A binder for this site on the DUF3363 domain-containing protein from Pseudomonadota has to cover strands rich in small residues and histidines while accommodating the charged side chains of neighbouring loops. The problem is to bury nonpolar surface without depriving polar groups of partners. All structures and binding changes described here were computed predictions, not measurements.

The target sequence was: LATLRRRELDAVGEKLSAETGLSHVKAQIGEHVAGTVRQRLTLSSGRFAMIDDGLGFQLVPWSLDLERKLGQHVAGVAKDGGGIEWAIGRKRDLGI

The starting minibinder, of 63 residues, was: MSRREIIRRFRDSVREFRDSILYDAENPEDNGGEIYTPEIVREMLRIFLIPIRKRLRALLAAA

The binder's first helix lay against target Leu55 and His73, its second ran across target Ala75, His32 and Asp53, and the connecting loop reached target Lys69 and Arg90. Each step mutated the best design so far, and only improvements were carried forward.

When binder Ser13 was changed to Ile and Asn31 to Asp, predicted binding was far poorer. Ser13, in the first helix, had hydrogen-bonded to the backbone of target Asp53, while loop residue Asn31 had grazed target Arg68. Isoleucine lacks the hydroxyl for that bond, but the variant could not be placed reliably and neither mutation was isolated.

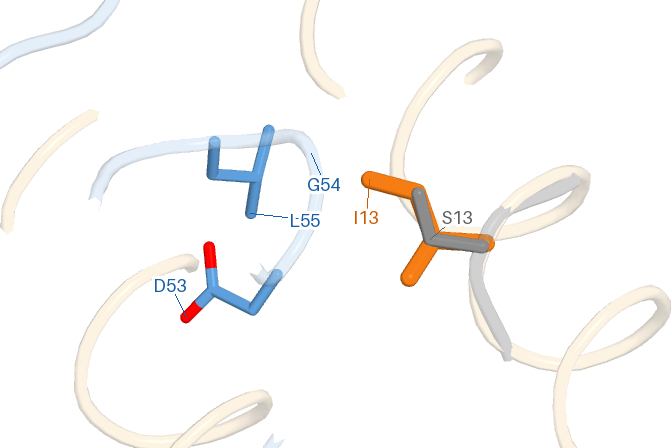
Binder Ser13 to Ile, with the old side chain gray, the new one orange, and target Asp53, Gly54 and Leu55 blue. Throughout, dashed lines are the polar contacts of just the one model drawn; some don't hold up in repeat predictions, and the text doesn't count them.

The next step, Asp24 to Asn, helped predicted binding and was carried forward. This first-helix position went from having no stable contact to lightly touching target Gln72, and binder Tyr36 gained packing against target Ile88. A neutral amide, able to both donate and accept hydrogen bonds, may suit the neighbouring glutamine better than a carboxylate.

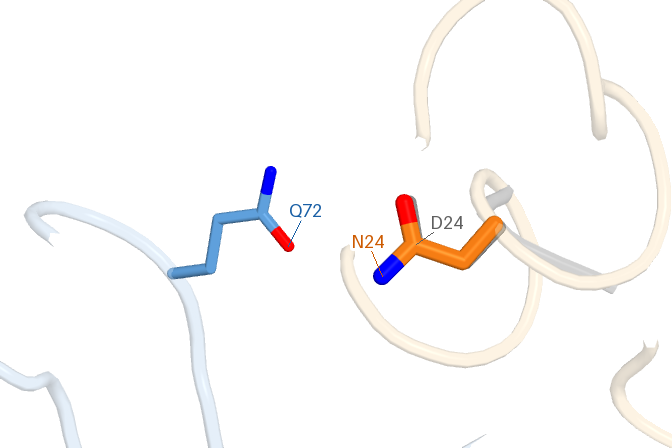
Binder Asp24 to Asn, beside target Gln72.

With Gly32 to Asn and Pro51 to Ala, modelled binding improved, and both were retained. In the loop, Asn32 packed against target Arg68, where glycine had only brushed target Lys91. Ala51 preserved the proline's contact with target His32 and restored a backbone NH within the second helix. Either the new contact or a steadier helix could account for the gain.

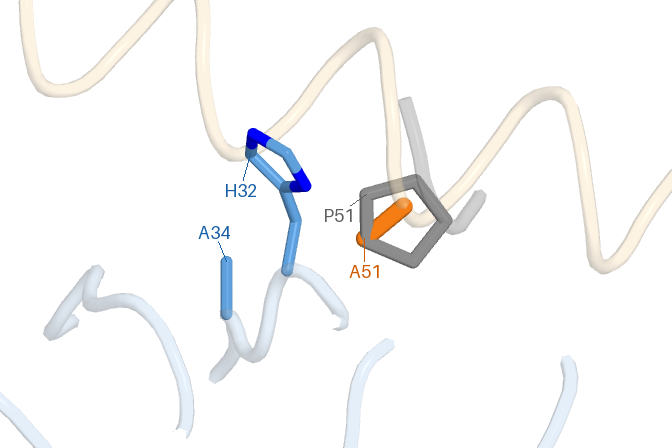
Binder Pro51 to Ala, with target His32 and Ala34.

As far as predicted binding went, Ile52 to Val was neutral. Both side chains packed from the second helix against target Asp53 and Leu55, suggesting that isoleucine's extra carbon contributed little.

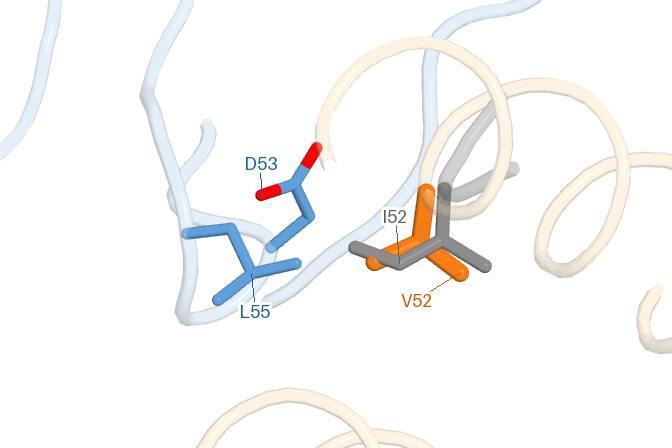
Binder Ile52 to Val, with target Asp53 and Leu55.

When Phe17 was changed to Trp, binding was expected to be poorer. This first-helix phenylalanine rested on target Ala34, His73 and Val74, and tryptophan added target Gly35 and Ala75. The contacts did not explain the loss, although the larger ring may have fitted awkwardly against the strands.

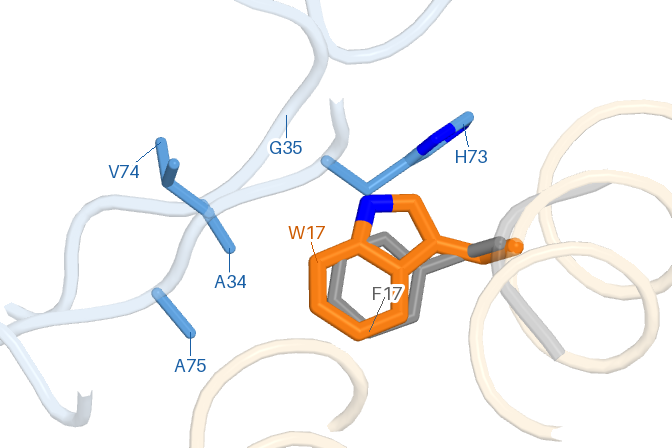
Binder Phe17 to Trp, with target Ala34, Gly35, His73, Val74 and Ala75.

Another step combined Ile35 to Glu with Arg55 to Lys, leaving predicted binding essentially unchanged. Glu35 lost packing against target Arg92 but kept the loop's bond to target Arg90, which involved only backbone atoms. Binder Lys55 preserved the salt bridge from the second helix to target Asp53, suggesting that either positive side chain could serve.

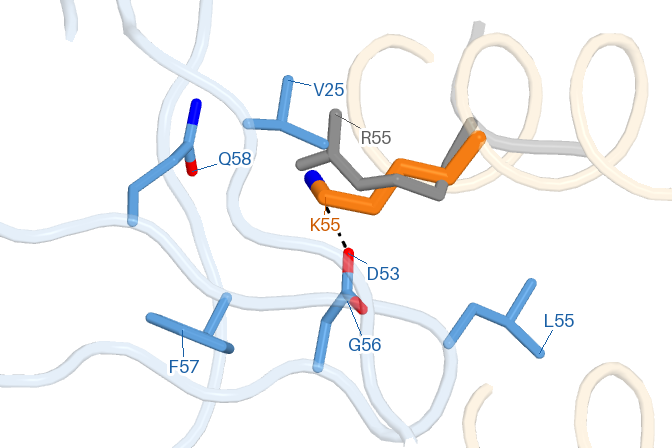
Binder Arg55 to Lys, with target Val25, Asp53, Leu55 and Gly56.

With Phe17 to Val and Gly33 to Ala, computed binding weakened. Of the ring's partners, valine retained only target His73, and binder Ser20 lost its hydrogen bond to that histidine. Ala33 gained a backbone hydrogen bond to target Arg92. Reduced coverage of the strands seemed the likelier cause, though the mutations were not separated.

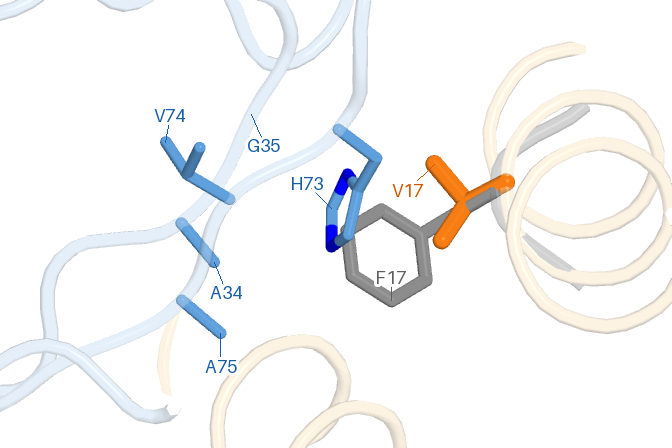
Binder Phe17 to Val, with target Ala34, His73 and Val74.

For predicted binding, Gly33 to Ala together with Glu43 to His was neutral. Ala33 again bonded to the backbone of target Arg92, while binder position 43 remained in marginal contact with target Ala87. The added loop bond brought no evident net benefit, and the result pointed further towards valine as the preceding step's liability.

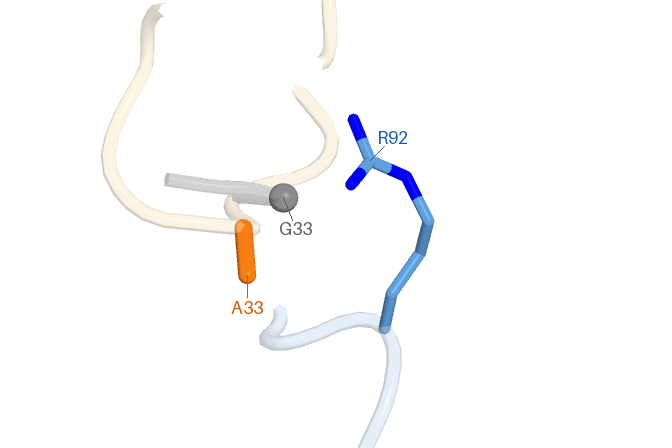
Binder Gly33 to Ala near target Arg92, with the old binder superimposed on the new pose.

When Ser13 was changed to Lys and Ala51 to Glu, modelled binding was poorer. Lys13 packed against target Gly54 but lost the serine's bond to target Asp53. Glu51 gained a hydrogen bond to the backbone of target His32, yet brought its negative charge near that same aspartate. The lost bond, the repulsion, or both may have been responsible.

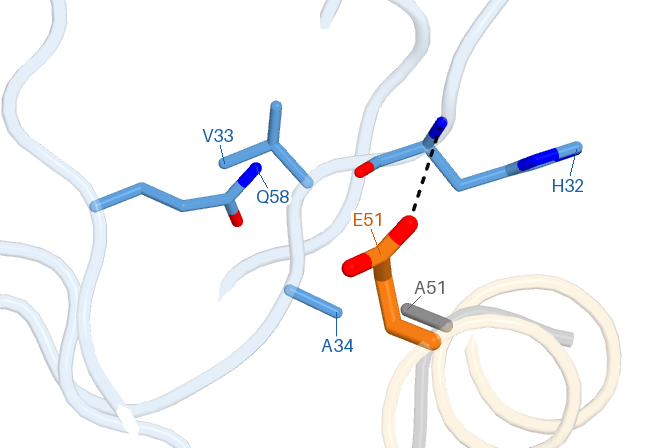
Binder Ala51 to Glu, with target His32, Val33, Ala34 and Gln58.

The following step, binder Arg55 to Leu, severely hurt predicted binding. Arginine had lain against target Val25 and Leu55 while forming a salt bridge with target Asp53; the variant had no dependable binding arrangement. Since lysine had been tolerated, this position appeared to need a positive charge on a long side chain.

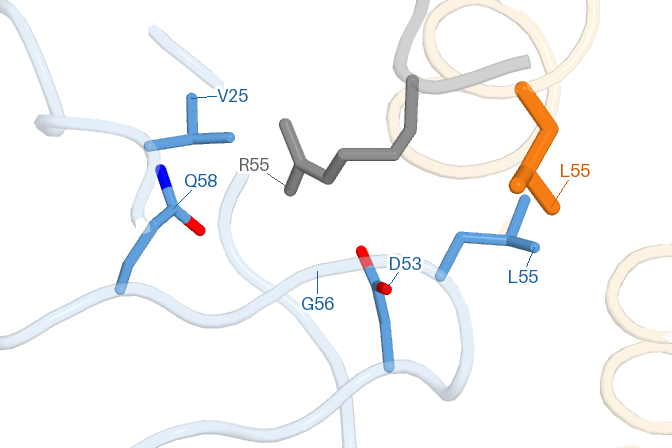
Binder Arg55 to Leu, superimposed on the earlier pose, with target Val25, Asp53 and Leu55.

With Leu56 to Asn and Leu59 to Ile, predicted binding weakened. Near the end of the second helix, position 56 still skimmed target Leu55 and position 59 still packed against it, so these contacts offered no explanation. Both replacements favor helices less than leucine does, which may have mattered.

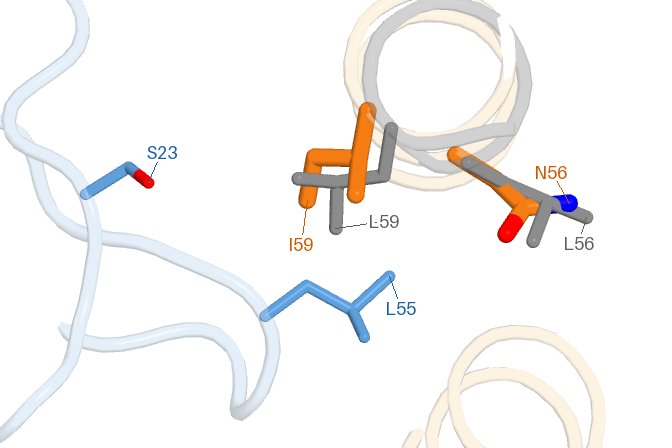
Binder Leu56 to Asn and Leu59 to Ile, with target Ser23 and Leu55.

As far as computed binding went, Glu34 to Thr was neutral. The loop's salt bridge to target Lys69 became a hydrogen bond, and packing shifted from target Gly89 to Lys69 and Ile88. An uncharged polar partner apparently sufficed for this lysine.

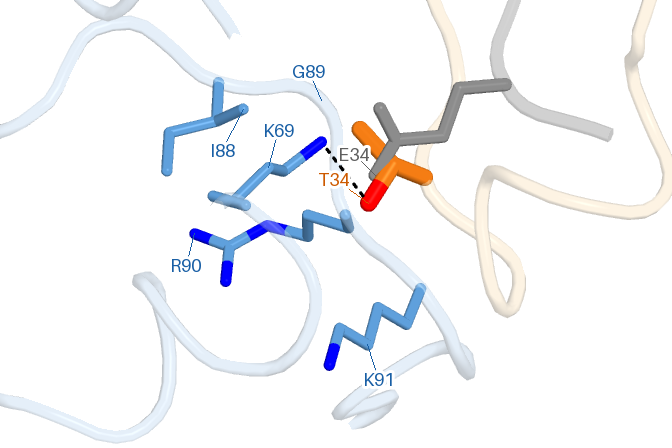
Binder Glu34 to Thr, with target Lys69, Ile88 and Gly89.

When Phe17 was changed to Leu and Thr37 to Ile, binding was expected to be far poorer. No reliable complex emerged. Loop residue Thr37 had only grazed target Arg90, whereas Phe17 had spanned target Ala34, His73 and Val74. Loss of the flat ring was a plausible cause, given the other substitutions there, but Ile37 could also have contributed.

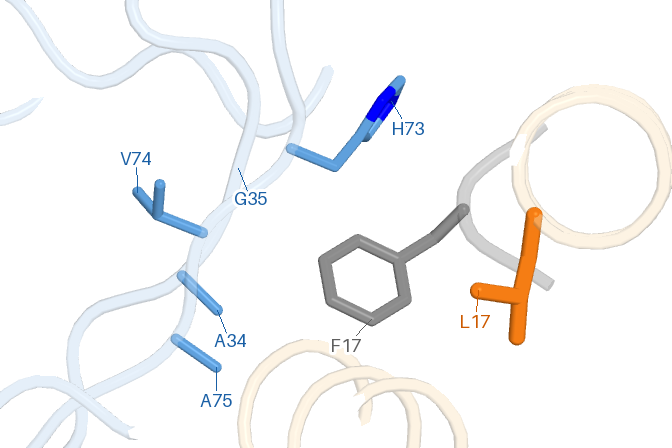
Binder Phe17 to Leu, superimposed on the earlier pose, with target Ala34, His73 and Val74.

Next came Glu43 to Gln and Ile52 to Glu, which made little difference to predicted binding. Gln43 packed against target Ala87, and Glu52 kept contact with target Asp53 and Leu55 despite sharing the aspartate's charge. A new salt bridge between binder Glu16 and target Arg38 may have offset any repulsion.

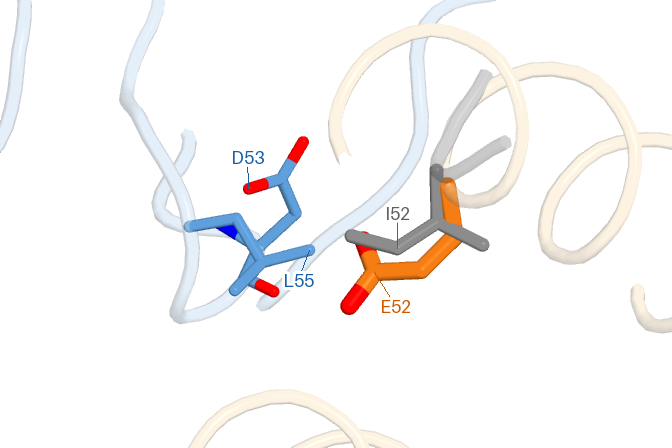
Binder Ile52 to Glu, with target Asp53 and Leu55.

With Asn32 to Glu and Ile40 to Asp, modelled binding held steady. Glu32 stayed against target Arg68 and added a backbone hydrogen bond to target Lys91. Early in the second helix, Asp40 exchanged packing on target Ile88 and Gly89 for a salt bridge with target Arg90, possibly an even trade.

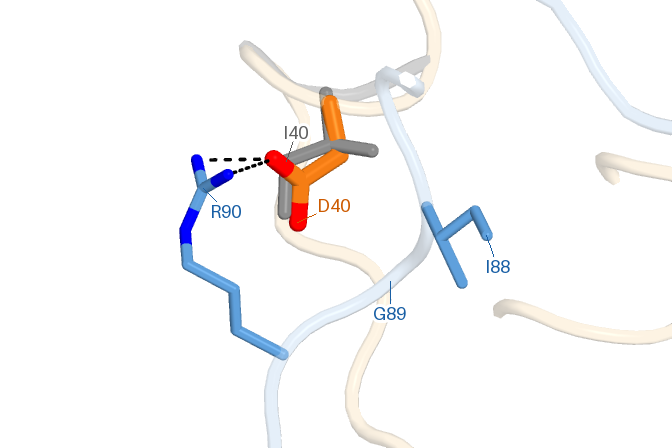
Binder Ile40 to Asp, with target Ile88, Gly89 and Arg90.

For predicted binding, Val14 to Thr together with Ile40 to Thr was beneficial, and this variant became the best design so far. Neither residue at position 14 made a stable target contact, and Thr40 touched target Ile88 and Gly89 more lightly than isoleucine had. The benefit may have been indirect: binder Glu16 and Ile21 gained packing against target His73, and binder Glu34 bonded to the backbone of target Gly89. Neither threonine could be credited alone.

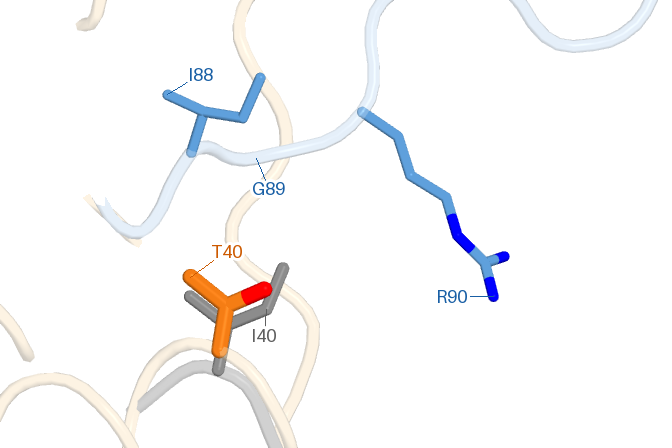
Binder Ile40 to Thr, with target Ile88, Gly89 and Arg90.

When Phe48 was changed to Leu and Leu59 to Tyr, computed binding was far poorer. Leu48 still met target Ala34, while Tyr59 left target Leu55 to hydrogen-bond with target Ser23. Binder Ile52 also lost its packing against target Asp53 and Leu55, suggesting that the pair loosened the second helix's fit.

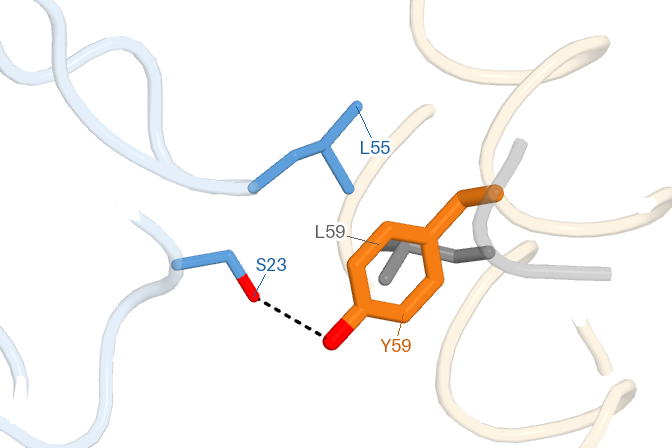
Binder Leu59 to Tyr, with target Ser23 and Leu55.

A further step, Asn24 to Glu with Phe48 to Pro, greatly hurt predicted binding. Asn24 had by then formed a hydrogen bond to target Gln72, which glutamate reduced to a glancing contact. Pro48 packed against target Ala34 and Ala75, but a mid-helix proline could distort the backbone. Either mutation might have caused the decline.

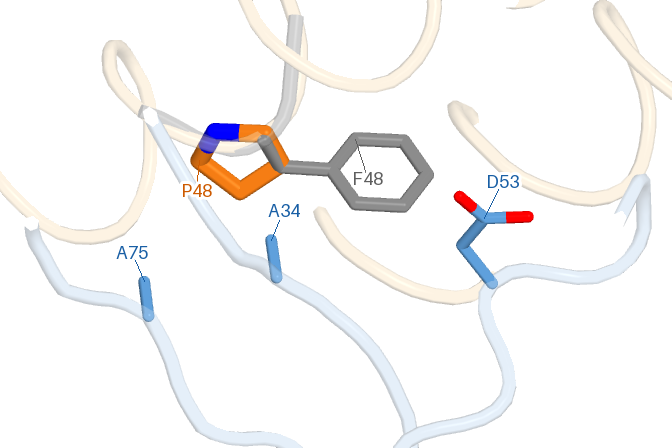
Binder Phe48 to Pro, with target Ala34, Asp53 and Ala75.

With Leu56 to Lys, predicted binding held steady. Both residues scarcely reached target Leu55, and this peripheral position apparently accepted a charged side chain that, unlike the earlier asparagine, is well suited to a helix.

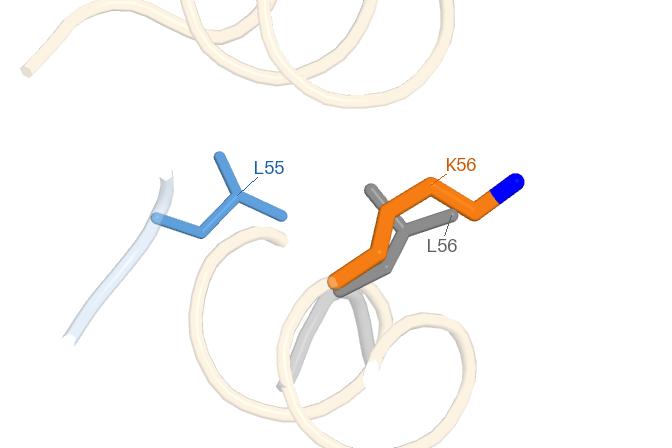
Binder Leu56 to Lys, beside target Leu55.

The best design overall carried Val14 to Thr, Asp24 to Asn, Gly32 to Asn, Ile40 to Thr and Pro51 to Ala. It was predicted to bind far better than the start, with a confidently modelled interface.

Its sequence was: MSRREIIRRFRDSTREFRDSILYNAENPEDNNGEIYTPETVREMLRIFLIAIRKRLRALLAAA

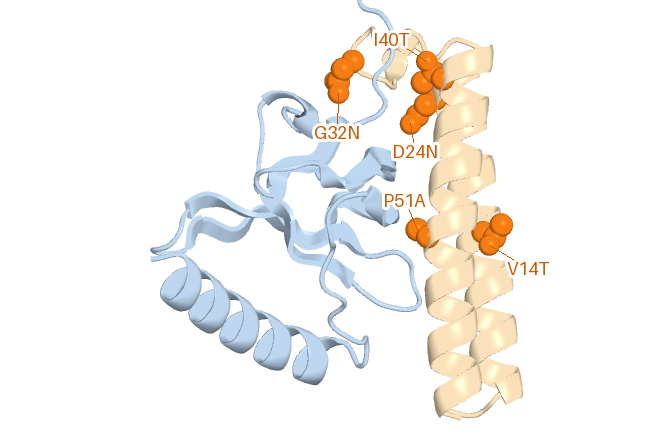
The final complex, with the target pale blue, the binder pale orange, and side chains differing from the start as orange spheres.

Taken together, the predictions most clearly favored phenylalanine at binder position 17, over target Ala34, His73 and Val74, and a long positive side chain at binder position 55, beside target Asp53. They also favored asparagine at position 24, facing target Gln72. Paired mutations gave more tentative support to binder Ser13 as a hydrogen-bond donor, Phe48 and Ala51 against the strands, and Leu59 against target Leu55. Binder Met44 and Ile47 also covered the strands but were never varied, while positions 32 to 35, 40, 43 and 52 were more permissive.

The predictions argued against enlarging or removing the ring at binder position 17 and against a purely hydrophobic residue at 55. Less certainly, they disfavored losing the hydroxyl at 13, placing an acid at 51, or putting proline within the second helix.